The target was a Sel1 repeat family protein from Dubosiella newyorkensis.

Target sequence: MAQEQLINDLKKEIEQLKNEGRVLEALPLMKQAANWGDLENQKELVDLYLSQEYLDKKEAYIYARLAALNLDLESMYILAQLSLDPSVKEVNREQAYYFMNKAALGGYPKAYDPLSMMYLMAQGTSRNLEQAKFWNEKAKKAGIDAETVLKHETMIQKMESKTRN

Starting minibinder sequence: MRKKTDQELTKERYGPFLQKFTTEELEDLLDLFEYMAKHSGDGVKDPSSPIYQVSKNMAKNYVALIKEILEENKKQ

Co-folded model of the target and the binder:
């Protein structure tokens, strides 16, 4: 019996408990499936632990890391953000850059602007205005949080003019 | 021992990092983070998402810390 079949049996039970509204009873099984490598439950636990009702950023960090190591781009973005939150654990700027960069290179648009700012502020990486500009332009094209992205563009341009002088 | 506030944790973890910036750079960053503290996530489908609220709170903590550093720089 492969571990995959055991995970599939857990997921059937989890789905049944959720359909009956028994979320707290499903939780231990969701954790077991997630710890055994099941991406779907890893991501659902991240969403659960970042929800208003079950908010626990330290638990969200655990499952976001598992899902990011499972190459999930959204979870890489979330892990990067949690890696910079001092209330979660000791700040790890290098880890935040590593996963934000992987998410952006994989085409996850919410990572474009944060990555641009990491290059601008030298957060977890060396300052690189050319890379900050490149990712800022991709963020503009993605249309997410456009007014913030335009403010970031202005800051990048200002720093470019100082560097040339 | 009481739990540290978000602002105290931010100062502990980010104070040395931000002190590497010049006063002019910090003034520019202050304007940026003040905007983010008010408006981050305003253009997205689910602005109530906890991850966007975390981002706004972090921006507010950066604003407070940068203001503290700028004030200290004026005394020197």
């Amino acid at each position: 019996m492969a571990q995959e079949q055991l995970i599939n049996d857990l997921k059937k039970e989890i789905e049944q408990l959720k359909n009956e509204g028994r979320v707290l009873e499903a939780l231990p099984l969701m954790k077991q499936a997630a710890n055994w490598g099941d991406l779907e439950n890893q991501k659902e636990l991240v969403d659960l632990y970042l929800s208003q009702e079950y908010l626990d950023k330290k638990e969200a960090y655990i499952y976001a890391r598992l899902a990011a190591l499972n190459l999930d781009l959204e979870s890489m973005y979330i892990l990067a953000q949690l890696s910079l939150d001092p209330s979660v654990k000791e700040v790890n700027r290098e880890q935040a850059y590593y996963f934000m960069n992987k998410a952006a290179l994989g085409g996850y648009p919410k990572a474009y602007d944060p990555l641009s700012m990491m290059y601008l502020m030298a957060q977890g990486t060396s300052r690189n205005l050319e890379q900050a500009k490149f990712w800022n332009e991709k963020a503009k094209k993605a249309g997410i949080d456009a007014e913030t992205v335009l403010k970031h563009e202005t800051m990048i341009q200002k720093m470019e003019s100082k560097t040339r002088n | 021992m009481r739990k540290k506030t978000d602002q105290e944790l931010t100062k502990e973890r980010y104070g040395p990092f931000l002190q590497k910036f010049t006063t002019e750079e910090l003034e520019d960053l202050l304007d940026l983070f003040e905007y983010m503290a008010k408006h981050s996530g305003d253009g997205v489908k689910d602005p109530s998402s906890p991850i966007y609220q975390v981002s706004k709170n972090m921006a507010k903590n950066y604003v407070a810390l940068i203001k503290e550093i700028l004030e200290e720089n004026k005394k020197q």

All structures and all shifts in binding described here were computed, and none was measured.

The first step, D42G, removed the side chain of Asp42, a binder loop residue that only grazed the target's Asp145. The predicted effect was a tighter hold, and the change was kept. Gly42 had no steady contact, but the binder's Lys45, Ile51 and Val54 gained packing against the target's Asp145, Leu82 and Lys57, respectively. Glycine may have relieved repulsion between the aspartates, or given the loop freedom to settle.

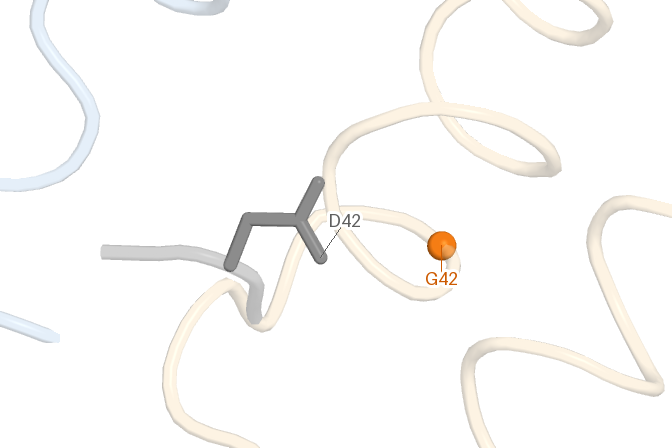
D42G, with the old binder laid onto the new pose, the old side chain gray and the new residue orange; target residues, otherwise blue, are too distant to be drawn. Throughout, dashed lines are the polar contacts of just the one model drawn; the description keeps to bonds found in a majority of the models.

Y35E placed glutamate in the binder's second helix, where Tyr35 had hydrogen-bonded to the target's Glu147 and rested against it, Thr148 and Lys151. With this change, the modelled complex appeared far less stable than that of the best design so far. No reliable binding arrangement emerged. The change probably sacrificed the ring's packing while bringing a negative charge close to Glu147.

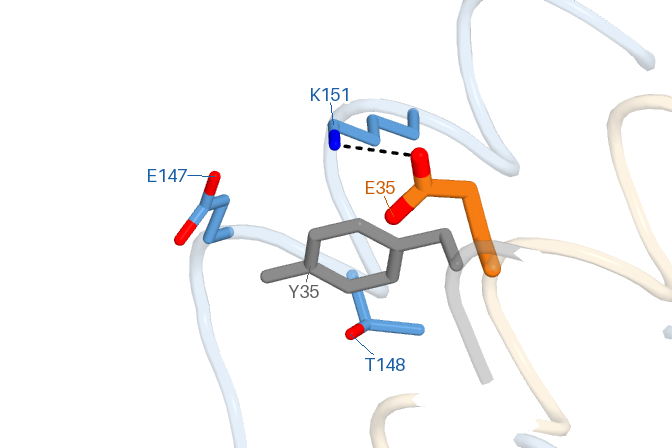
Y35E, shown with the target's Glu147, Thr148 and Lys151.

The F21I variant altered Phe21, which lay against the target's Met121 from the loop between the binder's first and second helices. It was predicted to be a much weaker binder than the best design so far. Its placement on the target was uncertain, but a shorter, branched side chain plausibly could not fill the space the aromatic ring had occupied beside the methionine.

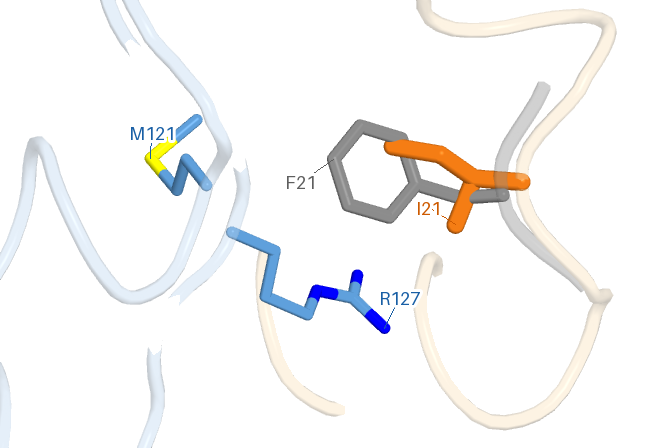
F21I laid onto the earlier design's pose, with the target's Met121 and Arg127.

In the binder's third helix, V54L lengthened Val54, which had touched the target's Lys57, Leu82 and Asp85. The computed hold became far looser. Leu54 merely brushed Lys57, while the binder's Ile51 lost the target's Leu82 and the binder's Glu24 lost a salt bridge to the target's Lys158. The extra bulk seemed to fit poorly and to shift the binder.

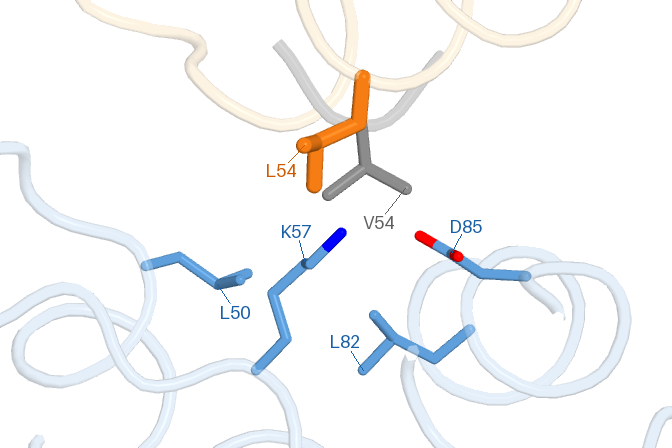
V54L among the target's Leu50, Lys57, Leu82 and Asp85.

The next step, I51N, put a polar amide in the same helix, where Ile51 had nestled against the target's Tyr77, Gln81 and Leu82. The predicted complex looked much less stable than with isoleucine. The binder could not be positioned with confidence. Asparagine was probably a poor match for this largely nonpolar patch, since burying an amide without hydrogen-bond partners is costly.

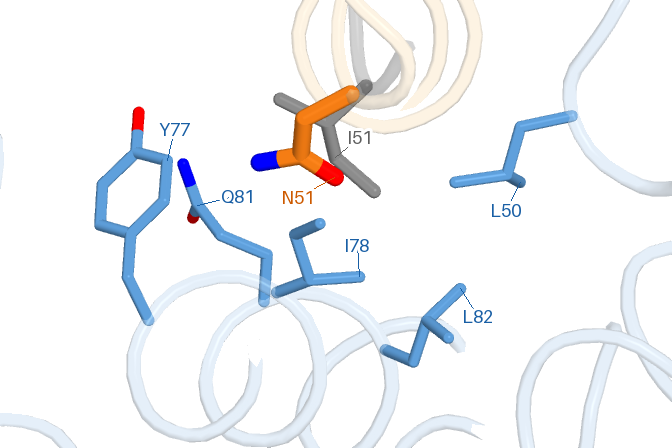
I51N with the target's Leu50, Tyr77, Ile78, Gln81 and Leu82.

The V54Y variant introduced an aromatic ring where the binder's valine met the target's Lys57, Leu82 and Asp85. It was expected to bind far more weakly than the best design so far. Tyr54 hydrogen-bonded to the backbone of the target's Gln81 and lay against Gln81 and Asp85, and the backbone of the binder's Gly42 bonded to the target's Tyr77. However, the binder's Lys45, Ile51 and Met58 parted from the target's Asp145, Leu82 and Leu84, respectively. As with leucine, a larger residue apparently disturbed packing elsewhere.

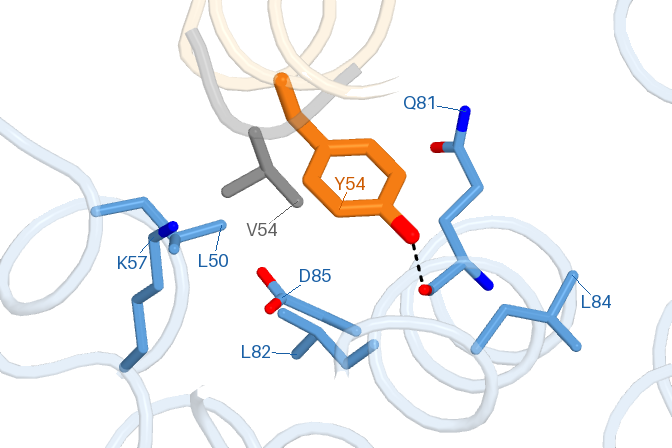
V54Y with the target's Leu50, Lys57, Gln81, Leu82, Leu84 and Asp85.

I51V trimmed one carbon from the binder side chain that sat on the target's Tyr77, Gln81 and Leu82. The predicted result was a looser hold. Val51 touched the target's Tyr77 and Ile78 but no longer Gln81 or Leu82. Elsewhere, the binder's Arg13 gained a salt bridge to the target's Glu90, and the binder's Glu24 met the target's Lys162, without making up the loss. Together with I51N, this suggested that both nonpolar character and reach mattered.

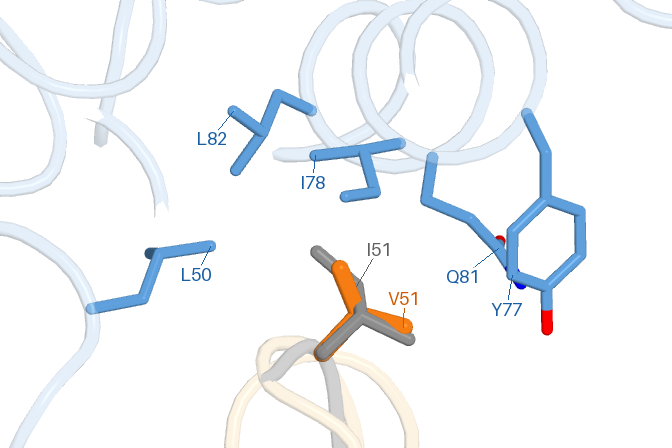
I51V beside the target's Leu50, Tyr77, Ile78, Gln81 and Leu82.

V44M extended Val44, a binder loop residue in faint contact with the target's Tyr77 and Gln81. Carrying methionine, the modelled complex appeared less stable than that of the best design so far. Met44 engaged those residues no more closely, and the binder's Tyr35 lost its hydrogen bond to the target's Glu147. The longer side chain may have added flexibility without useful packing.

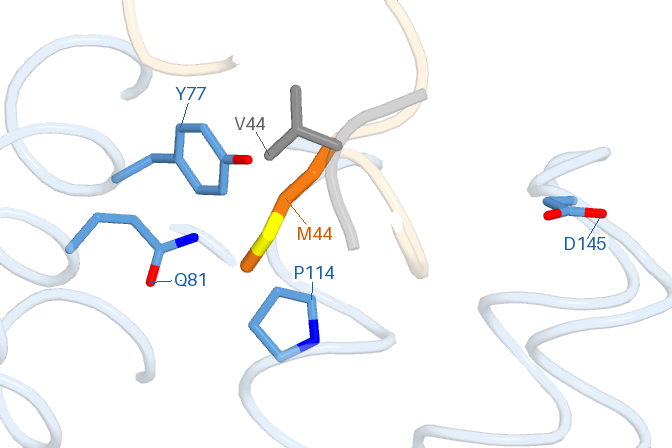
V44M with the target's Tyr77, Gln81, Pro114 and Asp145.

The S55L variant replaced Ser55 in the binder's third helix, a hydrogen-bond partner of the target's Gln81. It was predicted to be a far stronger binder, and S55L joined D42G in the best design so far. Leu55 packed against Gln81, although the binder's Asp28 and Phe33 lost packing with the target's Lys158 and Met121, respectively, and the binder's Tyr35 lost its bond to the target's Glu147. Leucine favors helices and can cover the aliphatic part of glutamine, and either property may have outweighed these losses.

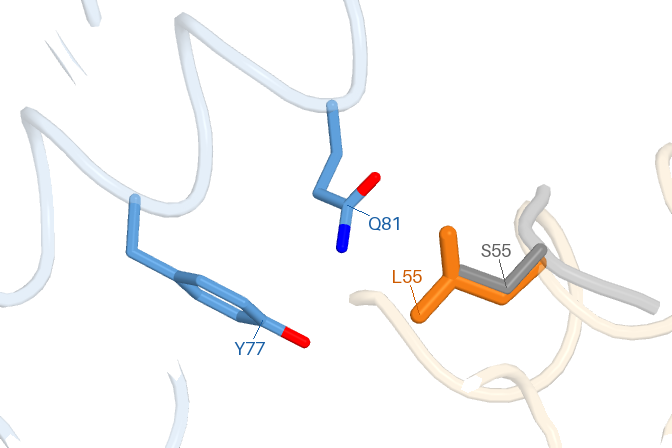
S55L next to the target's Tyr77 and Gln81.

In the binder's first helix, F17E exchanged a ring that had lain against the target's Arg93, Met121 and Gln123 for a carboxylate. The computed hold was about the same, and the change was not adopted. Glu17 formed a salt bridge with Arg93, which seemingly offset the lost packing.

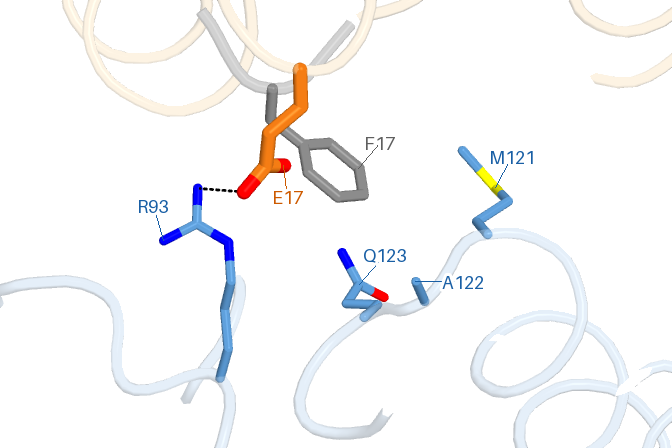
F17E with the target's Arg93, Met121, Ala122 and Gln123.

I51R brought a long, positively charged side chain to the binder position facing the target's Tyr77, Gln81 and Leu82. The complex was predicted to be far less stable than that of the best design so far. No dependable bound structure was obtained. Arginine was probably too large and too polar for a site that had also disfavored asparagine.

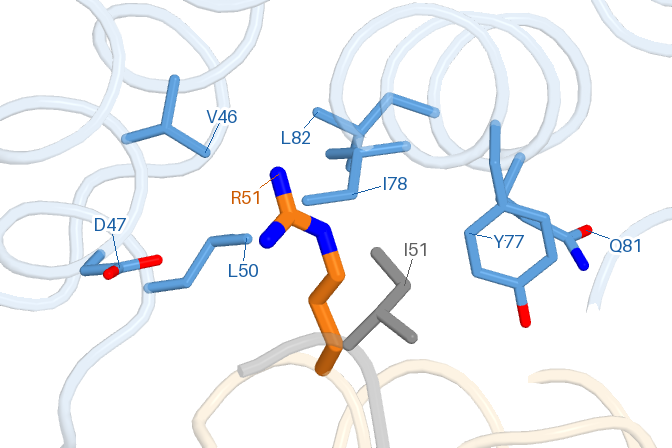
I51R laid onto the earlier design's pose, with target residues including Asp47, Tyr77, Gln81 and Leu82.

The D28K variant reversed a charge in the binder's second helix, where Asp28 had touched the target's Met155 and formed a salt bridge with its Lys158. It was computed to bind much more weakly than the best design so far. Its position on the target was unresolved, but the likely cause was that attraction to Lys158 had turned into repulsion.

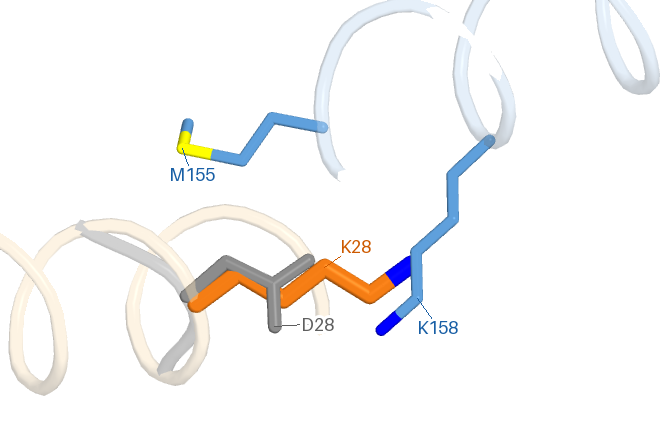
D28K laid onto the earlier design's pose, with the target's Met155 and Lys158.

K45I substituted isoleucine for the binder loop lysine that had leaned on the target's Asp145. The predicted hold was neither appreciably tighter nor looser, and lysine was retained. Ile45 made no lasting contact with the target, suggesting that the original contact had contributed little.

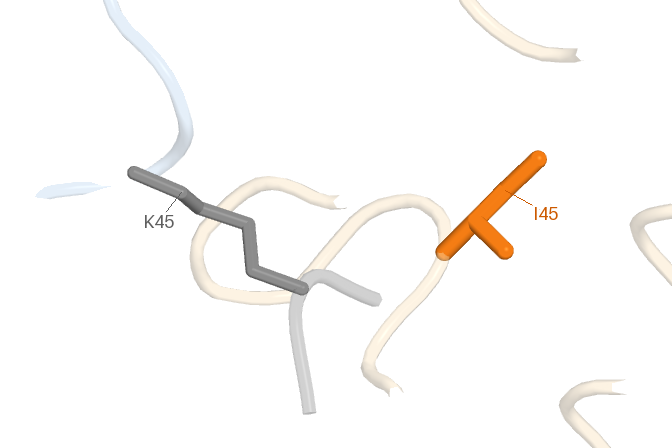
K45I, with the old binder laid onto the new pose and no target residue near enough to be drawn.

L18A shortened Leu18 in the binder's first helix, a residue that only skimmed the target's Met121. With alanine, the modelled complex appeared far less stable than that of the best design so far. Ala18 had no steady target contact, yet the binder's Asp28 regained packing with the target's Lys158, and the binder's Tyr35 bonded to the target's Glu147 and touched its Thr148. These contacts did not explain the outcome; leucine may have supported the binder's own fold.

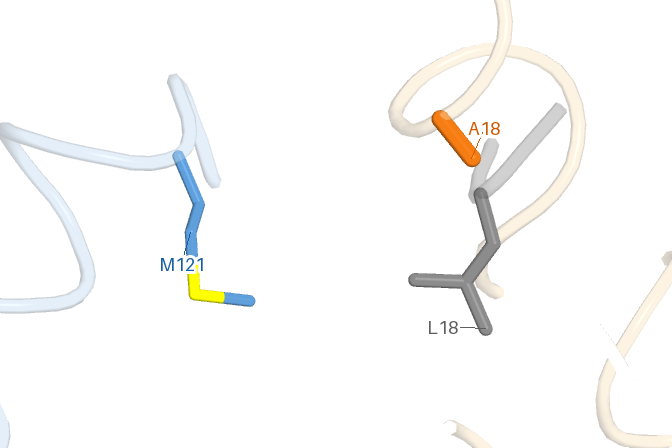
L18A near the target's Met121.

The M36H variant changed Met36 in the binder's second helix, which had made only glancing contact with the target's Asp113, Thr148 and His152. It was predicted to bind more strongly than the best design so far, and the change was kept. His36 hydrogen-bonded to Thr148, so a directed polar interaction probably suited these surroundings better than a loosely held methionine.

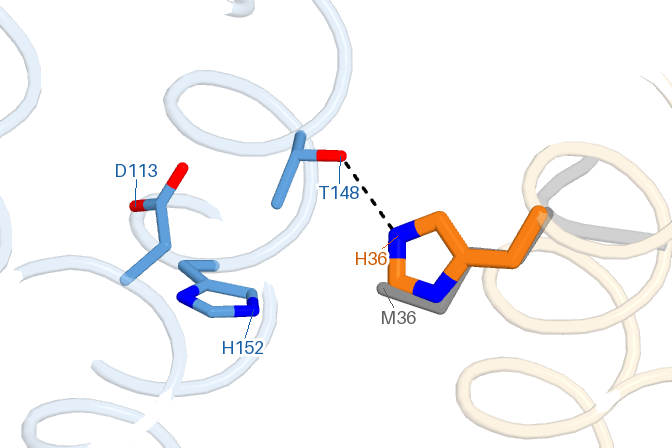
M36H with the target's Asp113, Thr148 and His152.

The best design overall was D42G/S55L/M36H, which had a confidently modelled interface and was predicted to bind far more strongly than the starting design.

Its sequence was: MRKKTDQELTKERYGPFLQKFTTEELEDLLDLFEYHAKHSGGGVKDPSSPIYQVLKNMAKNYVALIKEILEENKKQ

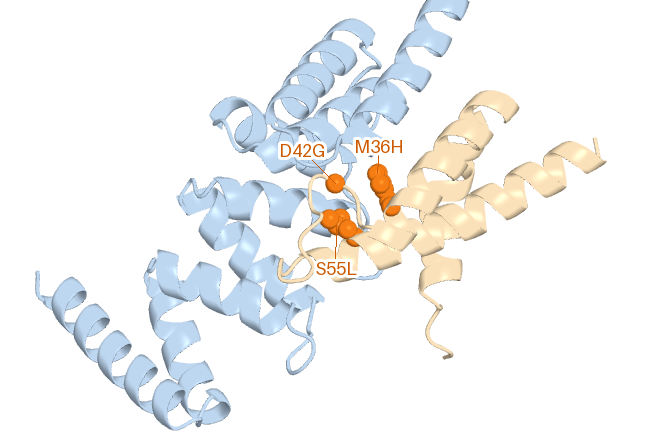
The whole final complex, with the target pale blue, the binder pale orange and the side chains that differ from the start as orange spheres.

Taken together, the predictions favored closely fitted nonpolar side chains on the binder's third helix. Ile51 covered the target's Tyr77, Gln81 and Leu82, compact Val54 met the target's Lys57, and Leu55 lay on Gln81. Around the target's Met121, they favored the binder's aromatic Phe21 and its Leu18, the latter perhaps for internal support. The second helix called for more polar chemistry, with acidic Asp28 opposite the target's Lys158, His36 bonding to the target's Thr148, and Tyr35 spread over the target's Asp145, Glu147 and Lys151. Glycine was preferred to aspartate at binder position 42, whose backbone bonded to the target's Tyr77 in the final model. Binder position 17 tolerated glutamate, and position 45 isoleucine.

On the binder, the predictions disfavored polar or shorter residues at position 51, larger ones at 54, methionine at 44, reduced bulk at 18 or 21, and charges at 28 or 35 that matched those of the target's Lys158 or Glu147, respectively.